Researcher: The target is a DUF6794 domain-containing protein from Mucilaginibacter.

Target sequence: MSIKNITIILFLLTLASACSTAQNKVPANLNEVFAYLDNDWNAVHRLQFKTMPESEAVSSEHFSMGLWIRNNWIRGNRNPPLIKYFKSIGLYNPDDISSVILLSYHRKLNNKPLNIKAQVDEYTAYWKTTGDCNATAEKRAVEVYNKHKVGDTVIIRMPVYVEEDGSKNATIYECPNPDWTFDPKKDLEMHGTITEKYNINSVNNVFFKVRINQANLTNLQVIGEDMIIGKELHLQLEHLGIE

Starting minibinder: MSFLEHRFARKLGPFMSDEDFDKIFQLAYEAFSDPSEKALPKLEDLLSKFFPDREARYFLNLLKERIERYLRS

The two are predicted to dock like this:
Amino acid sequence: MSIKNITIILFLLTLASACSTAQNKVPANLNEVFAYLDNDWNAVHRLQFKTMPESEAVSSEHFSMGLWIRNNWIRGNRNPPLIKYFKSIGLYNPDDISSVILLSYHRKLNNKPLNIKAQVDEYTAYWKTTGDCNATAEKRAVEVYNKHKVGDTVIIRMPVYVEEDGSKNATIYECPNPDWTFDPKKDLEMHGTITEKYNINSVNNVFFKVRINQANLTNLQVIGEDMIIGKELHLQLEHLGIE
Amino acid sequence: MSFLEHRFARKLGPFMSDEDFDKIFQLAYEAFSDPSEKALPKLEDLLSKFFPDREARYFLNLLKERIERYLRS
Repeated sequence: MSIKNITIILFLLTLASACSTAQNKVPANLNEVFAYLDNDWNAVHRLQFKTMPESEAVSSEHFSMGLWIRNNWIRGNRNPPLIKYFKSIGLYNPDDISSVILLSYHRKLNNKPLNIKAQVDEYTAYWKTTGDCNATAEKRAVEVYNKHKVGDTVIIRMPVYVEEDGSKNATIYECPNPDWTFDPKKDLEMHGTITEKYNINSVNNVFFKVRINQANLTNLQVIGEDMIIGKELHLQLEHLGIE
Repeated sequence: MSFLEHRFARKLGPFMSDEDFDKIFQLAYEAFSDPSEKALPKLEDLLSKFFPDREARYFLNLLKERIERYLRS
């Protein structure tokens, strides 16, 4: 072995040792988080993550590295410098923080701009729109709940999704985008009698038990339960078309 | 996934630990993305810890719908 080869090997061992030591610290900023992930993941796992589309890559880690990040750094104020950084740019939710970390790492691995502000703005806009939509839906649900008594009839309208096999499921409309408009040809309209009113875990989490008297569609499920004339359904009032 | 989870967080957060909440969605993802004989019973057991039977069924069905739709998109 030549003197040059011994020198190169010793230099490489020194570099590896220095990098390993530096990567054992709790990461205090985003670049240190990336270094942590570079060290923690083996090359096969990193390559699999890198080659996925962005949304698939991030969601594939949600209950593995994403969960670990949330529990070991974010919850319980376990990494104050990192938490302070994310709060300073508008992120407070552990799920959003871990998603931004993972998406940014994916972009780093693919030599793409991180676009941190754009990522954060998307979450901020989503939470404002979703928050406003959900607050409106909750308020309306409580109003309908308080307006009615057991024995009253109600009209319930729900969007219908058709599966590939042609089966149909009626469900709730979704925030933040309530662009659903009832279509009497496609969507479910039920007329029913309220047989029970109740709330669960909150005075604002209101439900009706409704016996179905008639409907404009047949052979479908309502939130996974067969819709049968004369039978009862339990329905959370939030995100229903109900009057 | 974080968008999916927020549908329930407004109603469940103060009542349920963050770890239990994450576990519910982890088990739901496992149960409905790659059918597992073990994941669905564990999800049902965990939901029954927090909800009466009829509410647990209601939320289980919503979780199933959302995850299956998410996976198709």

Modeller: All structures and effects on binding here are computed estimates, untested by experiment.

Researcher: In the first round, should the binder's N61E be considered a gain-of-binding mutation?

Modeller: No, predicted binding is about neutral, so the starting design remains the parent. N61, in helix 4, hydrogen-bonds to the backbone of target I223 and rests against I223 and G224. Glutamate keeps touching both but loses the bond. Changed contacts elsewhere, around binder F50, P52 and R54, may offset that loss.

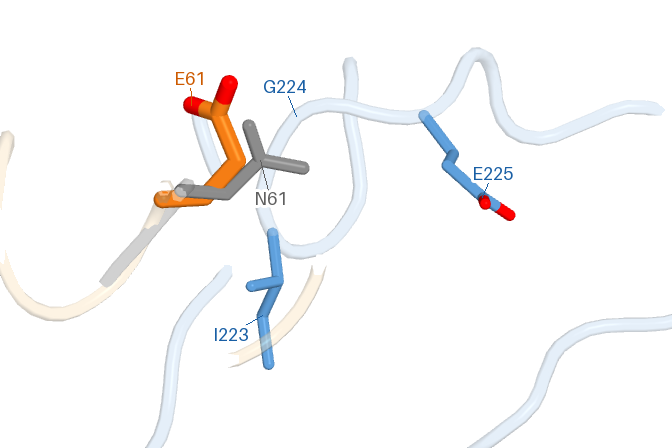
N61E beside target I223, G224 and E225, with the old side chain gray, the new one orange and target residues blue. Here and below, any dashes link polar atoms that lie close in one sampled model; a bond that most other predictions lack is treated as absent in the text.

Researcher: What is your verdict on E55M: a help, a hindrance or neither?

Modeller: Neither, really, in the predictions, so it is not kept. E55, also in helix 4, lies against target I200 and F207. Methionine reaches Y198 and H234 as well, but covering more of this largely hydrophobic patch brings no evident advantage.

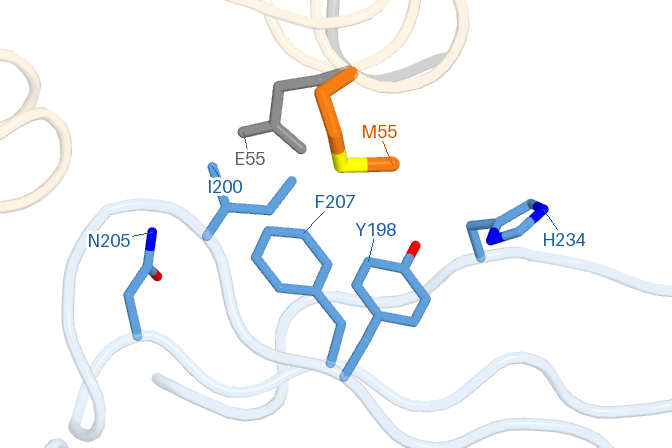
E55M with target Y198, I200, F207 and H234.

Researcher: Does the E65D variant bind less or more avidly than the parent?

Modeller: About equally, by prediction, and the parent stays. E65, further along helix 4, hydrogen-bonds to target N169 and T171. The shorter aspartate still touches T171 but bonds only to N169, and it sits near the like charge of target E163. The T171 bond therefore seems dispensable.

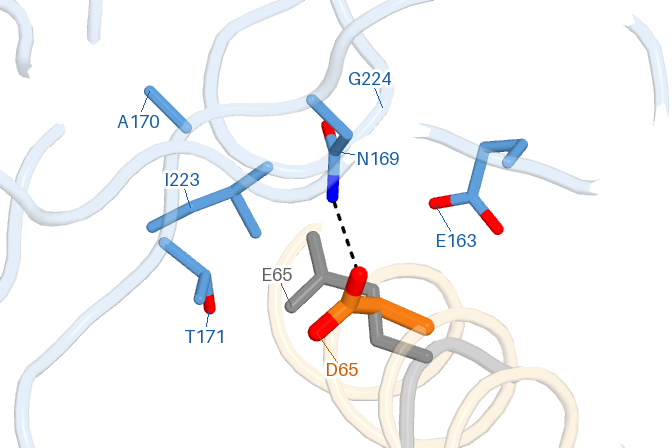
E65D with target E163, N169 and T171.

Researcher: Would E65I count as a gain-of-binding mutation?

Modeller: Yes, it is predicted to gain binding, and it becomes the parent. Isoleucine gives up the hydrogen bonds but nestles against target N169, T171 and now I223. Since either acid gives a similar result, this site probably rewards nonpolar contact more than hydrogen bonding.

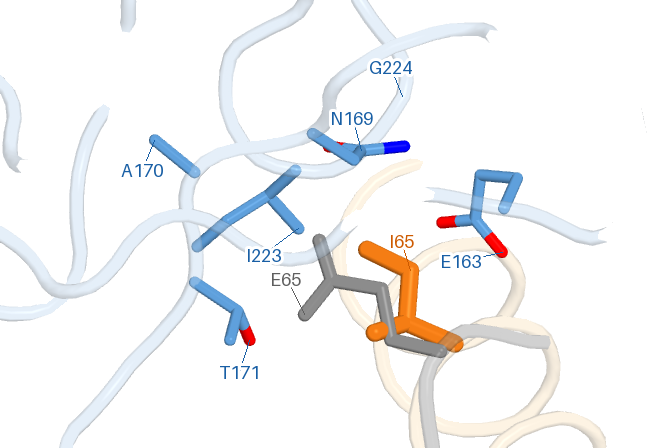
E65I with target N169, T171 and I223.

Researcher: Does N61R help, hinder or do neither?

Modeller: It hinders predicted binding and is dropped. Arginine retains asparagine's contacts with target I223 and G224, including the backbone hydrogen bond, and adds a salt bridge to E225. Those contacts don't explain the loss, though the cost of ordering and desolvating a long, charged side chain could outweigh a salt bridge.

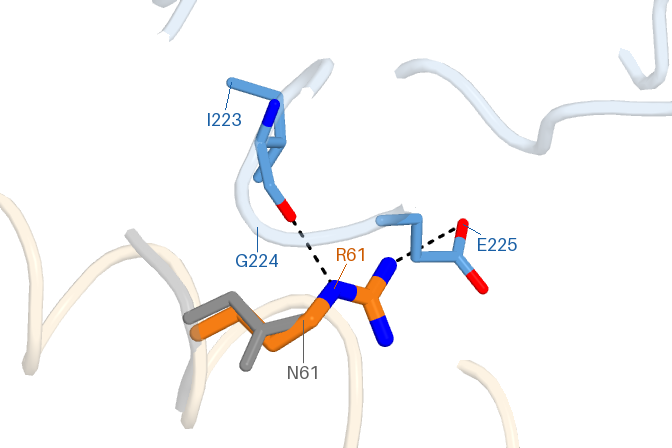
N61R with target I223, G224 and E225.

Researcher: Is binding less or more avid with L62R?

Modeller: Less avid in the model, so leucine stays. L62, in helix 4, sits against target I172 and I223. Arginine touches both, adding a salt bridge to E174 and a hydrogen bond to Q236. Meanwhile, binder R69 loses its own bridge to E174. The new charge may simply compete with a neighbour while fitting poorly between hydrophobic residues.

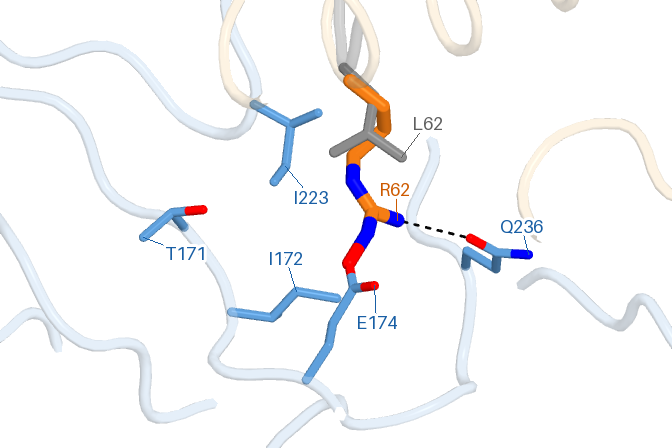
L62R with target I172, E174, I223 and Q236.

Researcher: Should Q26K be considered a gain of binding?

Modeller: Yes, a gain is predicted, and it is carried forward alongside E65I. In the parent, Q26 in helix 2 touches target L67. Lysine contacts both L67 and F63, and binder F25 also comes against F63, although binder K11 loses a salt bridge to target E138. Lysine forms no salt bridge here, so its long aliphatic stem is the likelier source of the benefit.

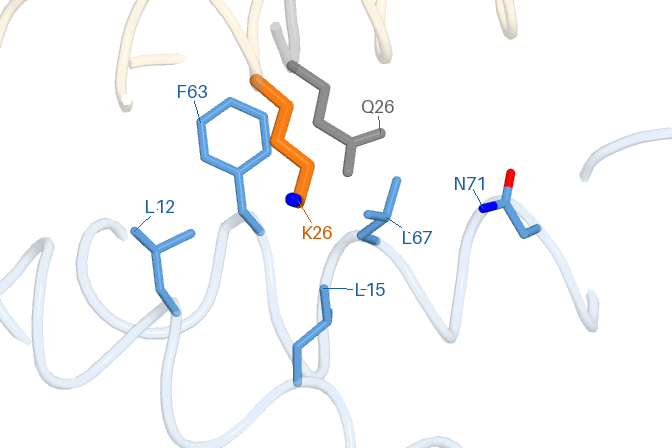
Q26K with target F63 and L67.

Researcher: And your verdict on S2G?

Modeller: Neither help nor hindrance in the predictions, so serine remains. S2, at the start of helix 1, only grazes target D95, D96, S99 and Y123. Glycine merely brushes Y126, and binder M1 loses contact with target H62. This end of the binder apparently contributes little in this parent.

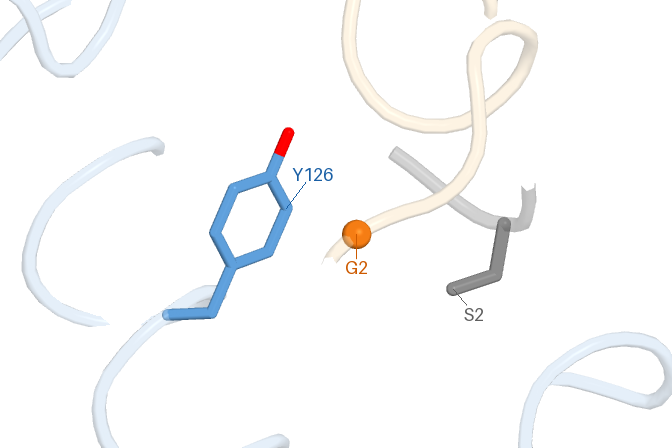
S2G near target Y126, with the old binder laid onto the new pose.

Researcher: How avidly does R72D bind compared with the parent?

Modeller: Less avidly, as computed, and it is set aside. R72, near the end of helix 4, hydrogen-bonds to target Y161 and lies along Y161 and E164. Aspartate keeps a bond to Y161 but loses the close fit and brings negative charge near E164. Repulsion and shorter reach are both plausible causes.

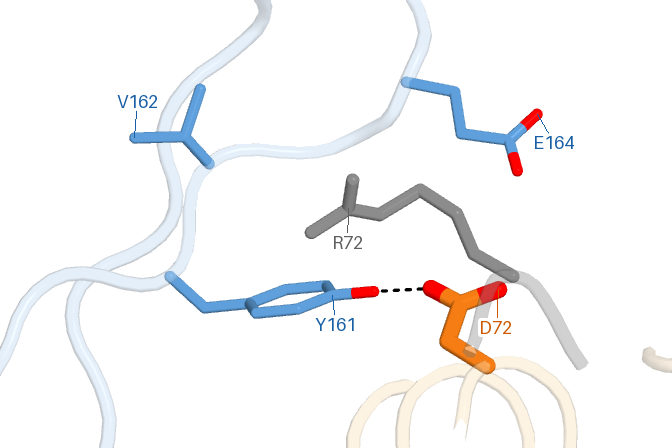
R72D with target Y161, V162 and E164.

Researcher: Is L71F a gain-of-binding variant?

Modeller: No, it loses a great deal of predicted binding and is rejected. Neither residue at this helix 4 position makes a lasting target contact, yet the pose shifts. Binder F3 leaves target Y126 and binder Y70 loses its hydrogen bond to target S59, while new contacts appear at binder H6 and K11. The larger ring may disturb the binder's own packing, but direct contacts offer no explanation.

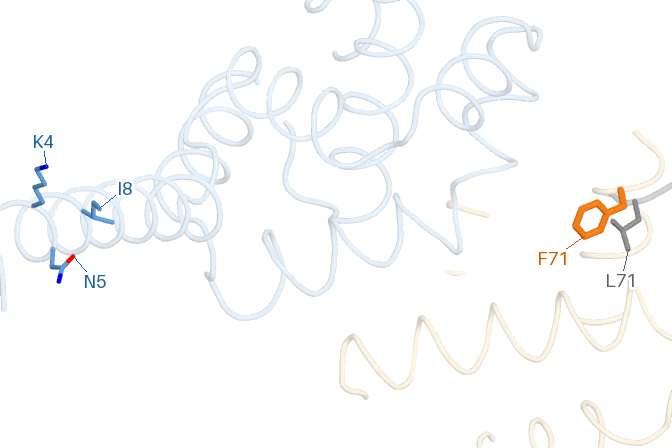
L71F with target K4, N5 and I8.

Researcher: Is S33P a help, a hindrance or neither?

Modeller: A predicted hindrance, so the parent stands. Position 33, in helix 2, has no persistent target contact with either residue. Still, the binder moves, and its E55 loses contact with target Y198. Proline restricts the backbone and lacks an amide hydrogen, so it may distort the helix and act from a distance.

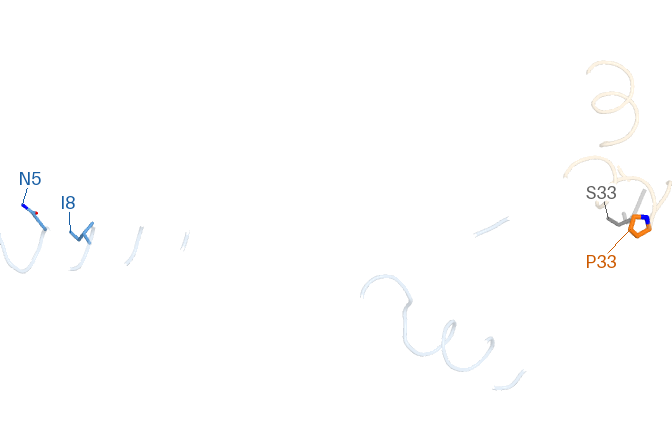
S33P with target N5 and I8.

Researcher: Does Y58H bind less or more avidly?

Modeller: Far less avidly in the prediction, and tyrosine is retained. Y58, in helix 4, fits among target F207, I223, H234, L235 and Q236, hydrogen-bonding to the Q236 backbone. Histidine loses that bond and the contacts with H234 and L235, while binder F59 leaves Q236. The smaller, more polar ring probably cannot fill the site or reach as far as the tyrosine hydroxyl.

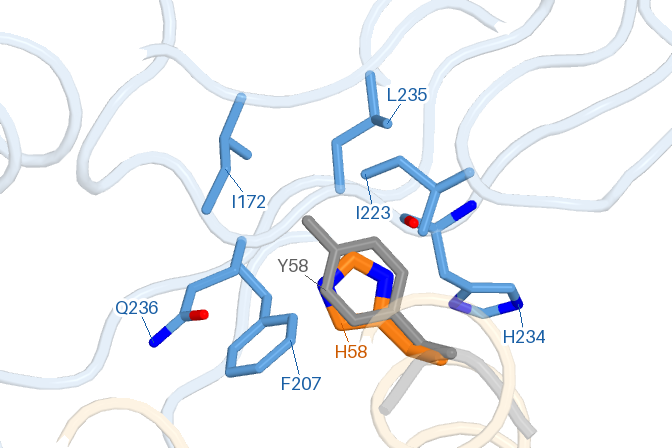
Y58H with target F207, I223, H234, L235 and Q236.

Researcher: Should L62T be counted as a gain of binding?

Modeller: No, the model gives a large loss, and it is discarded. Where leucine meets target I172 and I223, threonine only skims I223. The pose shifts, and binder I65 loses contact with target N169. Threonine seems too short and polar to support this part of the interface.

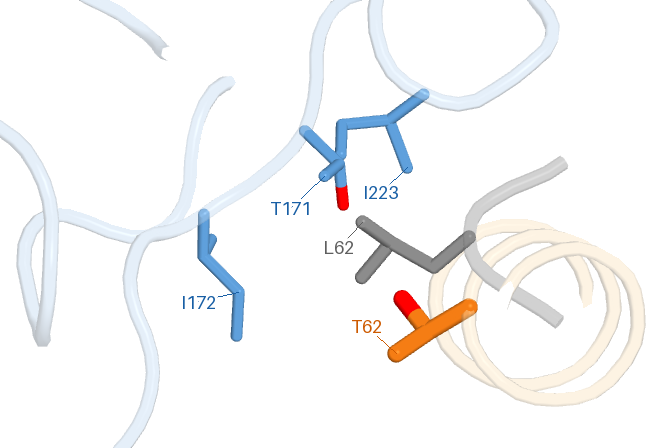
L62T with target T171, I172 and I223.

Researcher: What is the verdict on L62S?

Modeller: A severe hindrance to predicted binding, so the parent is unchanged. The model cannot place this variant reliably, leaving no new contacts to interpret. Serine presumably cannot replace leucine against target I172 and I223. Taken with arginine and threonine, it suggests that this position needs both bulk and nonpolar character.

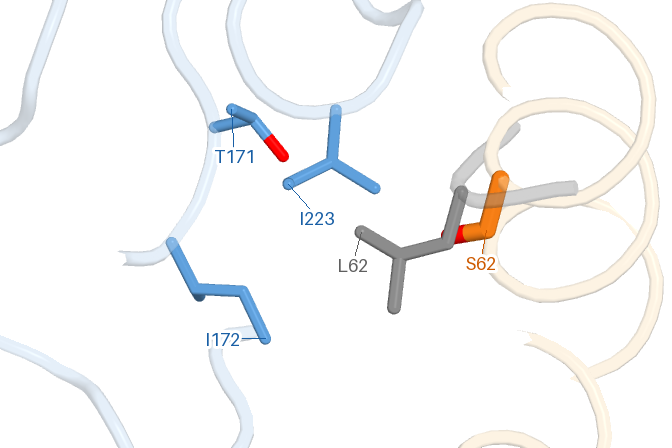
L62S with target T171, I172 and I223.

Researcher: Is D22E less or more avid than the parent?

Modeller: More avid, by prediction, and it is kept. D22, in helix 2, touches target L67 and forms salt bridges with R70 and R75. Glutamate preserves these and also lies along R75, despite approaching the like charge of target D95. Elsewhere, binder S2 gains hydrogen bonds to target D95 and S99, and binder F15 meets target N205, while binder Y58 loses target F207 and L62 loses I223. The extra methylene may improve the fit, though these wider adjustments could contribute too.

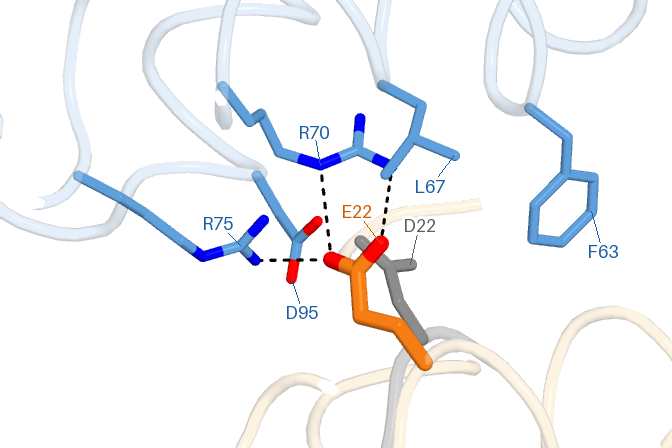
D22E with target L67, R70, R75 and D95.

Researcher: Which design comes out best overall?

Modeller: The one combining E65I, Q26K and D22E. It is predicted to bind far better than the start, with a confidently modelled interface.

Final sequence: MSFLEHRFARKLGPFMSDEDFEKIFKLAYEAFSDPSEKALPKLEDLLSKFFPDREARYFLNLLKIRIERYLRS

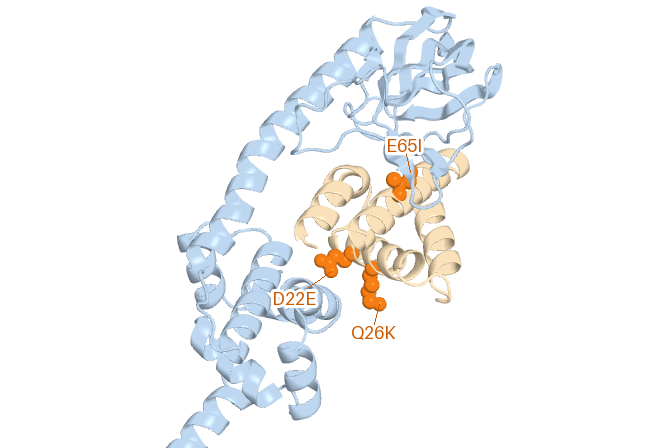
The final complex, with the target pale blue, the binder pale orange and side chains that differ from the start as orange spheres.

Researcher: What does this target want from a binder?

Modeller: The predictions favor a hydrophobic face on helix 4, built around binder Y58, L62 and I65. Position 58 suits a large aromatic residue that reaches the backbone of target Q236, while 62 and 65 suit aliphatic side chains around target I172 and I223. At 72, arginine is preferred to aspartate near target E163 and E164.

On helix 2, they favor glutamate at 22, facing target R70 and R75, and lysine's long stem at 26, beside target F63. Helix 1 adds aromatic contacts through F3 and H6 and salt bridges through R7, R10 and K11, though none of these was varied. Positions 2 and 55 tolerate the replacements tried.

The predictions argue against shrinking 58 or 62, and against arginine at 61 or 62, even though it adds a salt bridge. They also disfavor proline at 33 and phenylalanine at 71, where a change can shift the pose without any steady contact with the target.